Target, a Mycobacteriales protein containing an antitoxin Xre/MbcA/ParS-like toxin-binding domain: MRDKGGRVAADDPLSAHRMKLLGEAFTQTQLAKLVGVSPSQTSRWTSGEERPSPSAAPALIDLEHVYARARLVWGSETARIWMESSNAFLAGARPLDVLRTEGPGRVLEALDAEMWGGAA

Starting design, an 82-residue minibinder: SEEERERRLEELRRIIYRVLRRLEREMERKGLSKRQQYYFLRDFFRAVGILLSAFEEGEPISLDEAEAALEEHVEAVRRARR

Computed backbone of the complex, before any changes:
């Protein structure tokens, strides 16, 4: 068996809270795809049976960051829908997929474009 | 009540925007690199996410306590080198 870092608790004292939040907002399949593990493993993270691995923490923290920004703009439900929906600024890609493949930078730019809507 | 909770959430959002503007201004004033700014913003929005969830769940955190917690991030930038 390959050891994937093994130090979940060392990555963030707030990891349990993060996983509860993310598990309420996103499906296990979505979380698993983001971090490159199985839905069974993300299910154990969101249920509290297991802490996320240190190797998964950066992607989960980035998702928490982007989602918190979107929640500030529209509230939790609309922010989640925005994360899952085709986005014109992202050439039709979904923010959640771009976050996985490219990281948070372009996703944050797309979110800023929504906030300023061409007005300023 | 749901109406009171929504009102408190709206007040929290206003505080978050106000502190965020100050945070951004301080990072610009200090001349922080984009990488440094990203890490400060990530820490700030981690706290934002916690506060939003706490207020949505009706936890008895006061708006003053929330603001003080967020203001610590502005102070952290003020102490940053380069």
């Amino acid at each position: 068996m390959r050891d994937k870092g093994g130090r979940v608790a060392a990555d963030d004292p707030l990891s349990a809270h993060r996983m509860k939040l993310l598990g309420e907002a996103f499906t296990q399949t979505q979380l698993a795809k983001l971090v490159g593990v199985s839905p069974s493993q993300t299910s154990r993270w969101t249920s509290g049976e297991e802490r996320p691995s240190p190797s998964a923490a950066p992607a989960l923290i980035d998702l928490e960051h982007v989602y918190a920004r979107a929640r500030l703009v529209w509230g939790s439900e609309t922010a989640r829908i925005w994360m899952e929906s085709s986005n014109a600024f992202l050439a039709g890609a979904r923010p959640l997929d771009v976050l996985r493949t490219e990281g948070p930078g372009r996703v944050l730019e797309a979110l800023d474009a929504e906030m300023w809507g061409g007005a300023a | 009540s749901e109406e009171e909770r929504e009102r408190r959430l709206e007040e929290l959002r206003r505080i978050i925007y106000r502190v965020l503007r100050r945070l951004e201004r301080e990072m610009e004033r200090k001349g922080l690199s984009k990488r440094q700014q990203y890490y400060f913003l990530r820490d700030f929005f981690r706290a934002v996410g916690i506060l939003l969830s706490a207020f949505e769940e009706g936890e008895p955190i006061s708006l003053d306590e929330a603001e003080a917690a967020l203001e610590e991030h502005v102070e952290a930038v003020r102490r940053a080198r380069r």

The site is largely helical. The binder's first helix rests R13, I16 and Y17 on target L72. Its second helix, from Y38 to E56, runs along target I61, D62, H65, A68, R69 and R71, and also reaches L14, H17, S76, P104 and L108. All structures and effects on binding here are computed, not measured.

## Variant 1: R13T, F45M, R46A

Is the variant with R13T, F45M and R46A a stronger binder?

Prediction: No, it is weaker. In the starting design, binder R13 lies against target L72, F45 against H65, A68 and R69, and R46 against L14. The variant cannot be placed reliably on the target. Lost packing is a plausible cause, but no single mutation can be blamed.

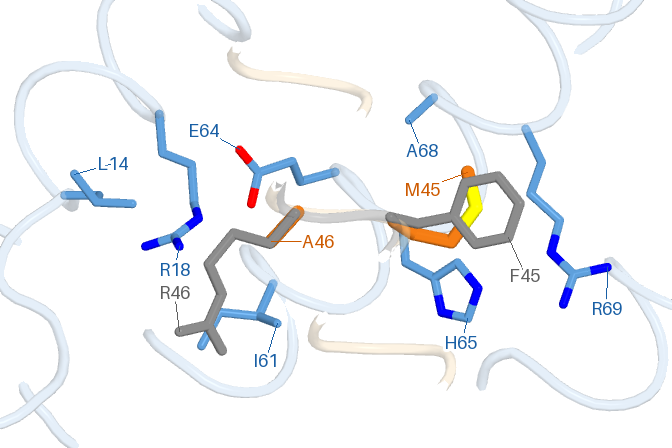
F45M and R46A are laid onto the earlier pose near target L14, H65, A68 and R69, with old side chains gray, new ones orange and target residues blue. Throughout, dashed lines are the polar contacts of just the one model drawn; some don't hold up in repeat predictions, and the text doesn't count them.

## Variant 2: I16Y

Does I16Y give a better binder than the best design so far?

Prediction: No, a poorer one. Binder I16 makes a nonpolar contact with target L72, and with tyrosine there the binding pose becomes uncertain. A long ring with a polar tip may not fit where the compact isoleucine sits.

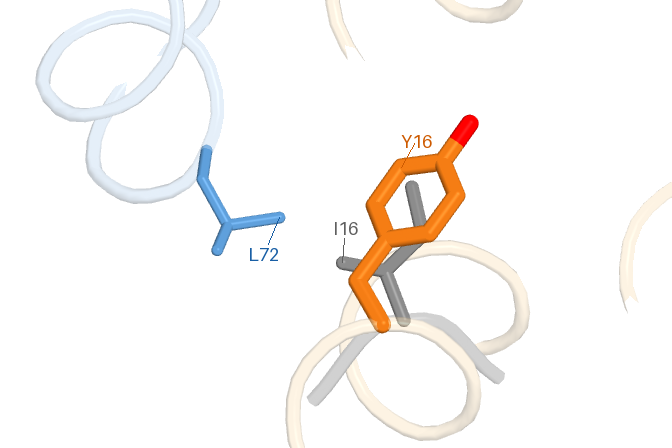
I16Y is shown beside target L72.

## Variant 3: I16V, L41V, E57R

Do I16V, L41V and E57R together weaken binding?

Prediction: No, binding is about the same. Binder V16 keeps the contact with target L72, and V41, like the leucine, only grazes target H65 and R69. Binder R57 adds a salt bridge to target E24 where the glutamate had no lasting contact, yet the set brings no net gain and is not kept.

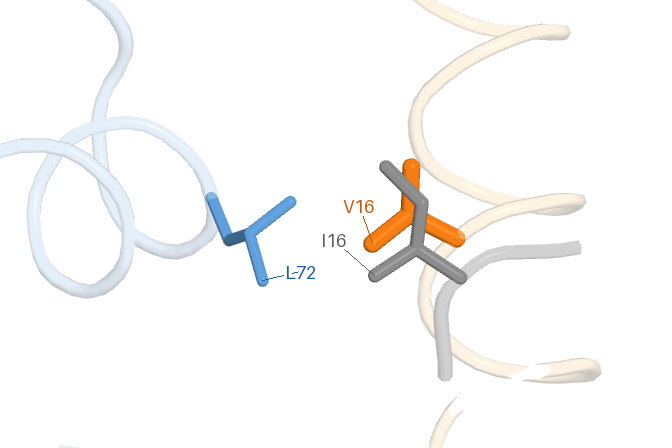
I16V is shown next to target L72.

## Variant 4: Y17F

Does Y17F strengthen, weaken or preserve binding?

Prediction: It preserves binding. Phenylalanine at binder position 17 rests on target L72 just as tyrosine does, which suggests that the ring makes the contact and the hydroxyl adds little. The starting design remains the best so far.

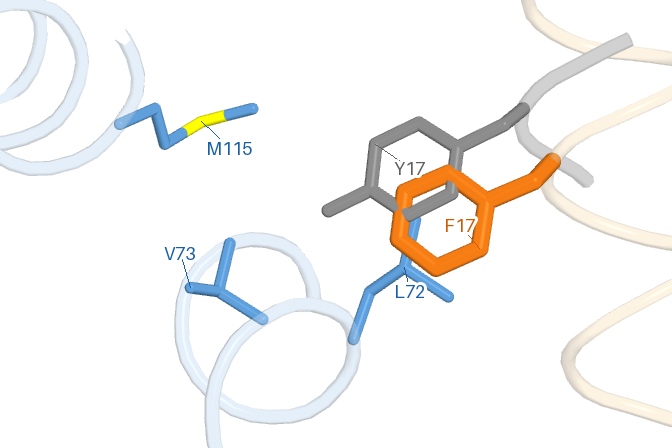
Y17F is shown with target L72, V73 and M115.

## Variant 5: R13Y, L41S, F45S

Do R13Y, L41S and F45S make a stronger binder?

Prediction: No, a weaker one. No dependable pose emerges. Binder R13 had covered target L72, while F45, with slight help from L41, lay over target H65 and R69. Two small, polar serines probably leave that surface bare, though their effect cannot be separated from that of R13Y.

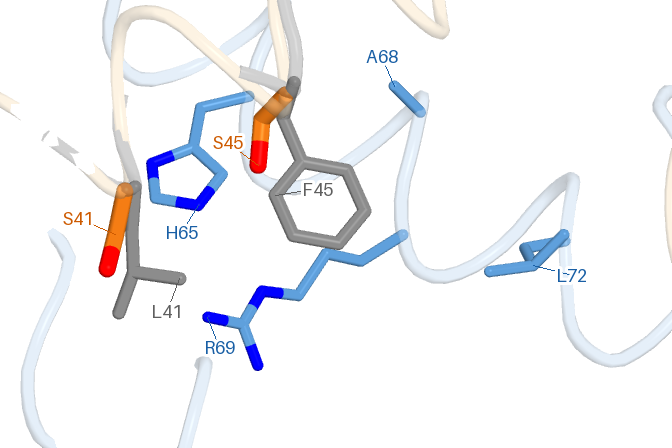
F45S and L41S are laid onto the earlier pose by target H65, A68, R69 and L72.

## Variant 6: G49A

Is the G49A variant better than the best design so far?

Prediction: No, they are on par. Binder G49, in the second helix, brushes target A68 and R71. Alanine does the same and lightly meets target L21 too. The added methyl seems to fit without contributing much, and glycine stays.

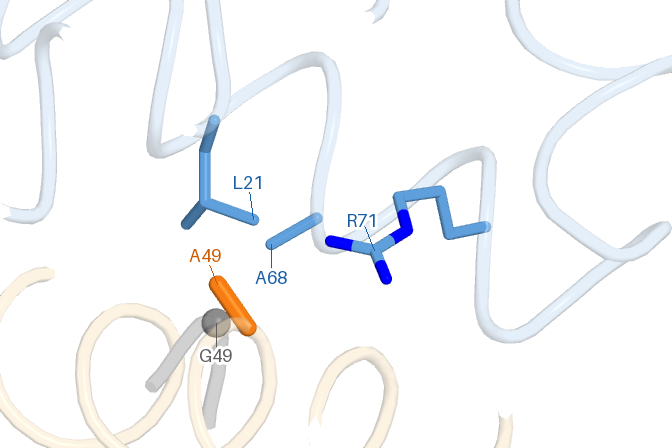
G49A is shown with target L21, A68 and R71.

## Variant 7: R13Y

Does R13Y by itself make the binder weaker?

Prediction: Yes, weaker. The contact of binder R13 with target L72 gives way to an uncertain pose. Arginine offers a flexible stem and a hydrogen-bonding tip, which a rigid ring may be unable to replace. This mutation alone could account for the decline in variant 5.

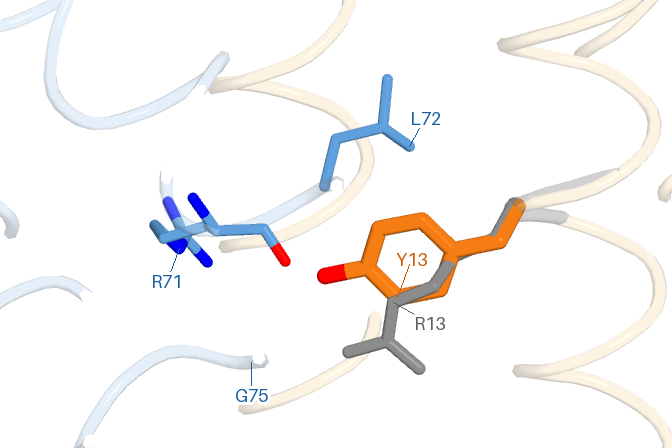
R13Y is laid onto the earlier pose near target R71, L72 and G75.

## Variant 8: E56R

What does E56R do to binding?

Prediction: It weakens binding. Binder E56 forms a salt bridge with target R71 and a hydrogen bond with target S76. With arginine there, the complex cannot be modelled with confidence, probably because attraction to R71 turns into repulsion.

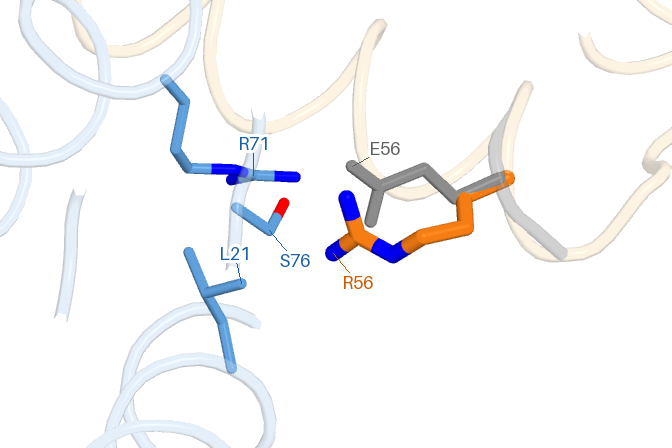
E56R is laid onto the earlier pose beside target L21, R71 and S76.

## Variant 9: F45Q

Is the F45Q variant a stronger binder?

Prediction: No, it is weaker. The ring of binder F45 spans target H65, A68 and R69, whereas the glutamine variant finds no reliable placement. Although histidine and arginine are polar, their flat faces and carbon atoms offer surface for packing, which likely suits a broad aromatic side chain.

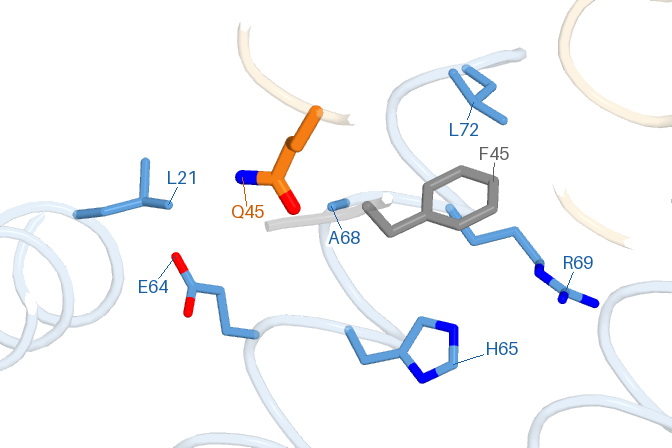
F45Q is shown among target H65, A68, R69 and L72.

## Variant 10: R13E, R42I, L52M

Do R13E, R42I and L52M improve on the best design so far?

Prediction: No, they give a poorer binder. Binder R42 had packed on target I61 and H65 and paired with D62, a salt bridge isoleucine cannot make. Binder R13 and L52 had rested on target L72 and R71, respectively. The new pose is too uncertain to show which change matters.

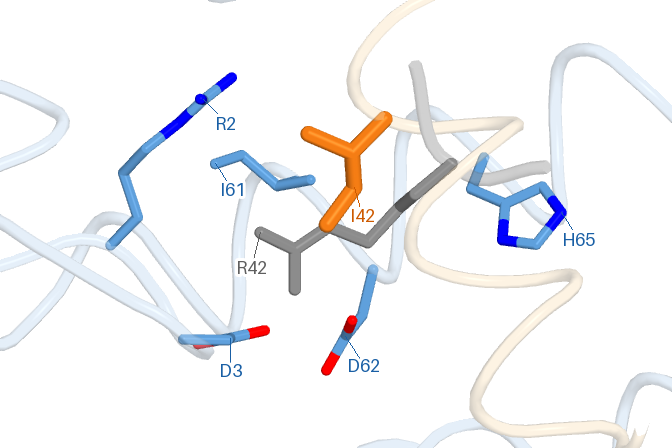
R42I is shown with target I61, D62 and H65.

## Variant 11: E24R

Does E24R weaken binding?

Prediction: No, it makes binding far stronger. Binder E24, in the first helix, has no stable contact with the target, but R24 lies against target W116. Binder R21 now meets that tryptophan too, and binder R13 gains a hydrogen bond to the backbone of target R71.

Arginine's long, positive side chain suits an electron-rich aromatic ring, and the gains elsewhere suggest that the whole helix seats better. This becomes the best design so far.

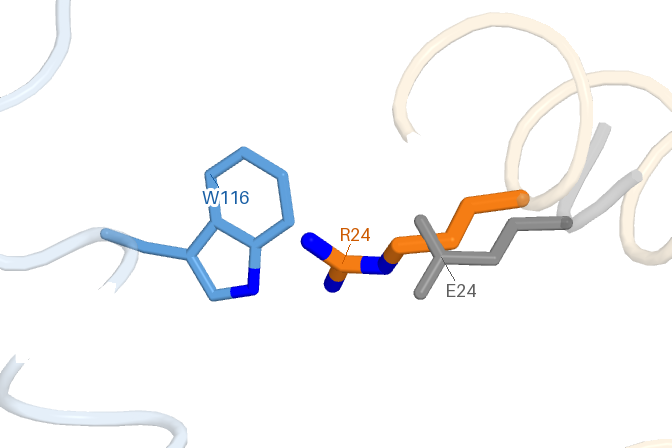
E24R is shown beside target W116.

## Variant 12: R22E, R24E, H73K

Do R22E, R24E and H73K strengthen, weaken or preserve binding?

Prediction: They weaken it greatly. With glutamate back at binder position 24, both that residue and binder R21 lose hold of target W116. Binder positions 22 and 73 make no lasting target contact before or after, so undoing E24R is the likeliest cause.

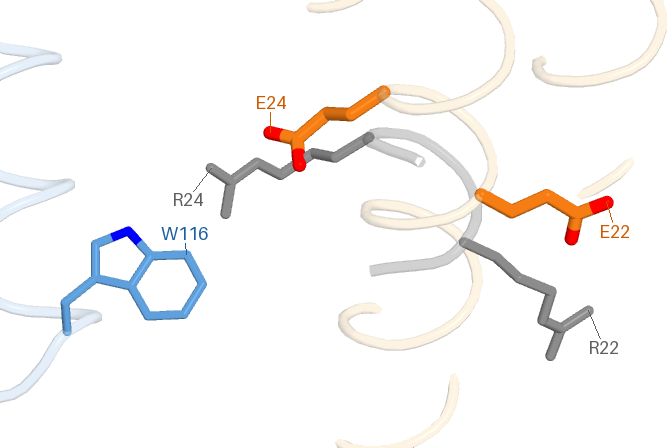
R24E and R22E are shown with target W116.

## Variant 13: I16V, L20F, L52A

Is the variant with I16V, L20F and L52A a stronger binder?

Prediction: No, it is much weaker. In the best design so far, binder I16 touches target L72, L20 touches W116, and L52 touches R71. The variant has no trustworthy pose. Since I16V was tolerated in variant 3, crowding by F20 or a gap left by A52 seems more likely, though neither is tested alone.

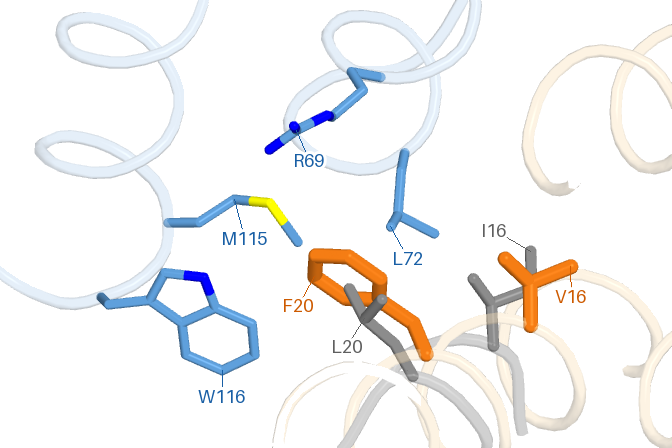
L20F and I16V are shown near target L72, M115 and W116.

## Variant 14: G49A

With R24 in place, does G49A give a better binder?

Prediction: No, a poorer one. The backbone of binder G49 now hydrogen bonds to target R71, whereas alanine only skims target L21, E64, A68 and R71. Binder R13 also loses its hydrogen bonds to the backbone of target R71 and L72, and binder I50 leaves target H17. The methyl that was harmless in variant 6 may disturb this particular fit.

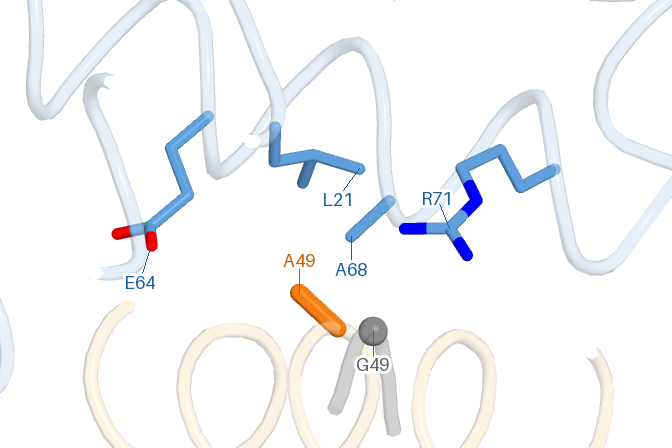
G49A is shown among target L21, E64, A68 and R71.

## Variant 15: R46H

Does R46H make the binder weaker?

Prediction: No, binding is essentially unchanged. Binder R46 packs and forms a salt bridge with target E64, but sits near the like charge of target R18. Histidine hydrogen bonds to E64 and rests on both it and target L14. Losing the salt bridge and relieving the repulsion may roughly cancel, and R46 stays.

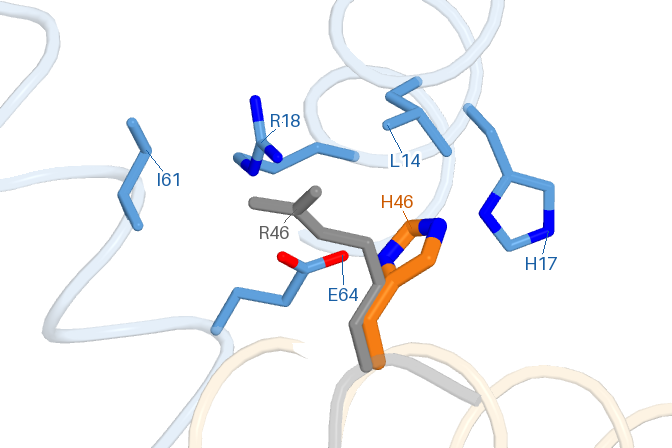
R46H is shown with target L14, R18 and E64.

## Variant 16: S53D

How does S53D affect binding?

Prediction: It weakens binding. The hydrogen bond from binder S53 to target R71 becomes a salt bridge, so the contacts alone do not explain the loss. One possibility is that R71, already paired with binder E56, gains too little from a second acid to repay stripping water from it.

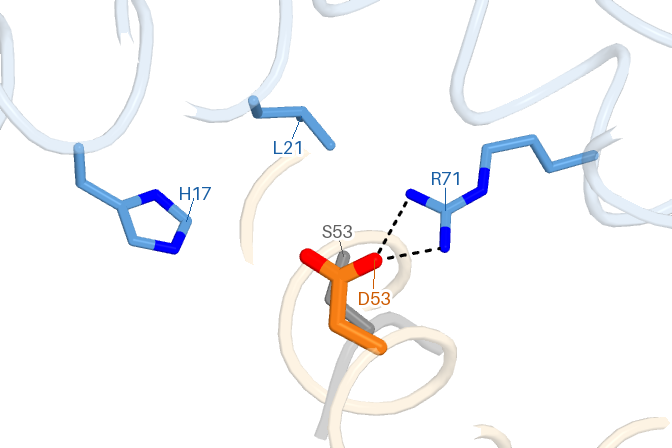
S53D is shown with target H17, L21 and R71.

## Variant 17: Y39N, L41E, I50F

Do Y39N, L41E and I50F make a stronger binder?

Prediction: Yes, stronger. Binder L41 only brushed target H65 and R69, while E41 forms a salt bridge with R69. Binder F50 rests on target H17 as the isoleucine did, and position 39 has no steady target contact either way. Binder R24 no longer packs on target W116.

The new charge pair is an attractive explanation, and a ring may also suit H17, but neither mutation is isolated. All three are carried forward in the new best design so far.

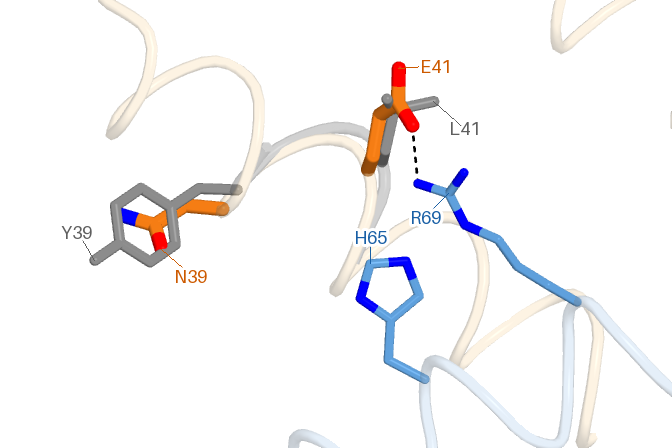
L41E and Y39N are shown with target H65 and R69.

## Variant 18: S1G, I16A, G49A

Is the variant with S1G, I16A and G49A better than the best design so far?

Prediction: No, it is far poorer. Binder A16 still touches target L72, A49 keeps the backbone hydrogen bond to target R71, and position 1 stays out of contact. These contacts do not account for so large a drop. Alanine may cover L72 too thinly, but that is an inference.

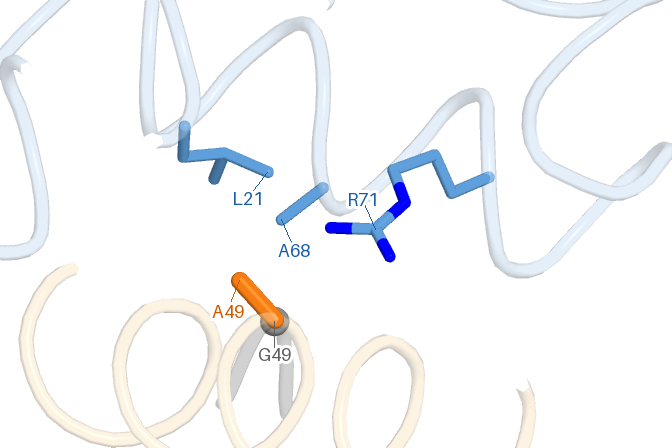
G49A is shown beside target L21, A68 and R71.

## Variant 19: R46H, G49A, H73G

Do R46H, G49A and H73G together weaken binding?

Prediction: No, binding stays about level. Binder H46 again trades the salt bridge to target E64 for a hydrogen bond and adds packing on target L14. Binder A49 lies against target E64 in place of glycine's backbone bond to R71, and position 73 remains out of contact. The cost of G49A evidently depends on its surroundings. These mutations are not kept.

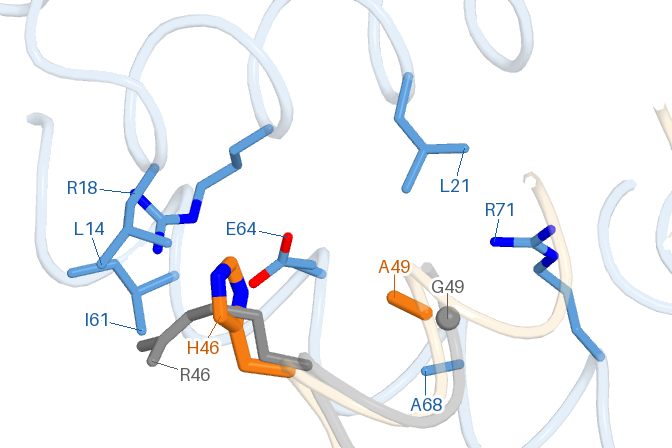
R46H and G49A are shown with target L14, R18, E64 and R71.

## What this target wants

The best design overall is variant 17, which carries E24R, Y39N, L41E and I50F and is predicted to bind far better than the start: SEEERERRLEELRRIIYRVLRRLRREMERKGLSKRQQYNFERDFFRAVGFLLSAFEEGEPISLDEAEAALEEHVEAVRRARR

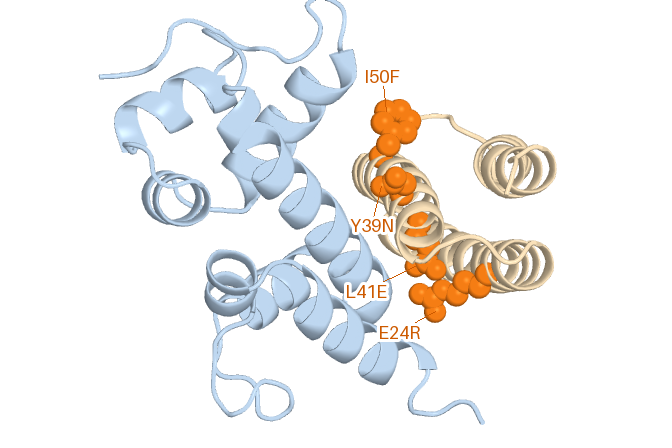
The final complex has the target in pale blue, the binder in pale orange and the side chains that differ from the start as orange spheres.

On the binder's first helix, the predictions favor covering target L72 and W116. Binder R13, a branched nonpolar residue at 16 and an aromatic ring at 17 surround L72, while Y17, L20 and R21 meet W116. Arginine in place of glutamate at binder position 24 gives the clearest gain. In the final model it pairs with target D112, despite lying near target R69, so its value may extend beyond touching W116.

On the second helix, the predictions favor aromatic F45 over target H65, A68, R69 and L72, with Y38 and R42 packing nearby on H65. Binder E41 opposite target R69 and F50 against target H17 belong to a favorable set, without individual credit. Target R71 is best served by binder G49, nonpolar L52, small neutral S53 and acidic E56. Position 46 accepts arginine or histidine beside target E64.

The predictions argue against tyrosine at binder position 13 or 16, glutamine at 45, aspartate at 53 and arginine at 56. Alanine at 49 is sometimes tolerated but is never part of an improvement. An added salt bridge does not by itself ensure better predicted binding.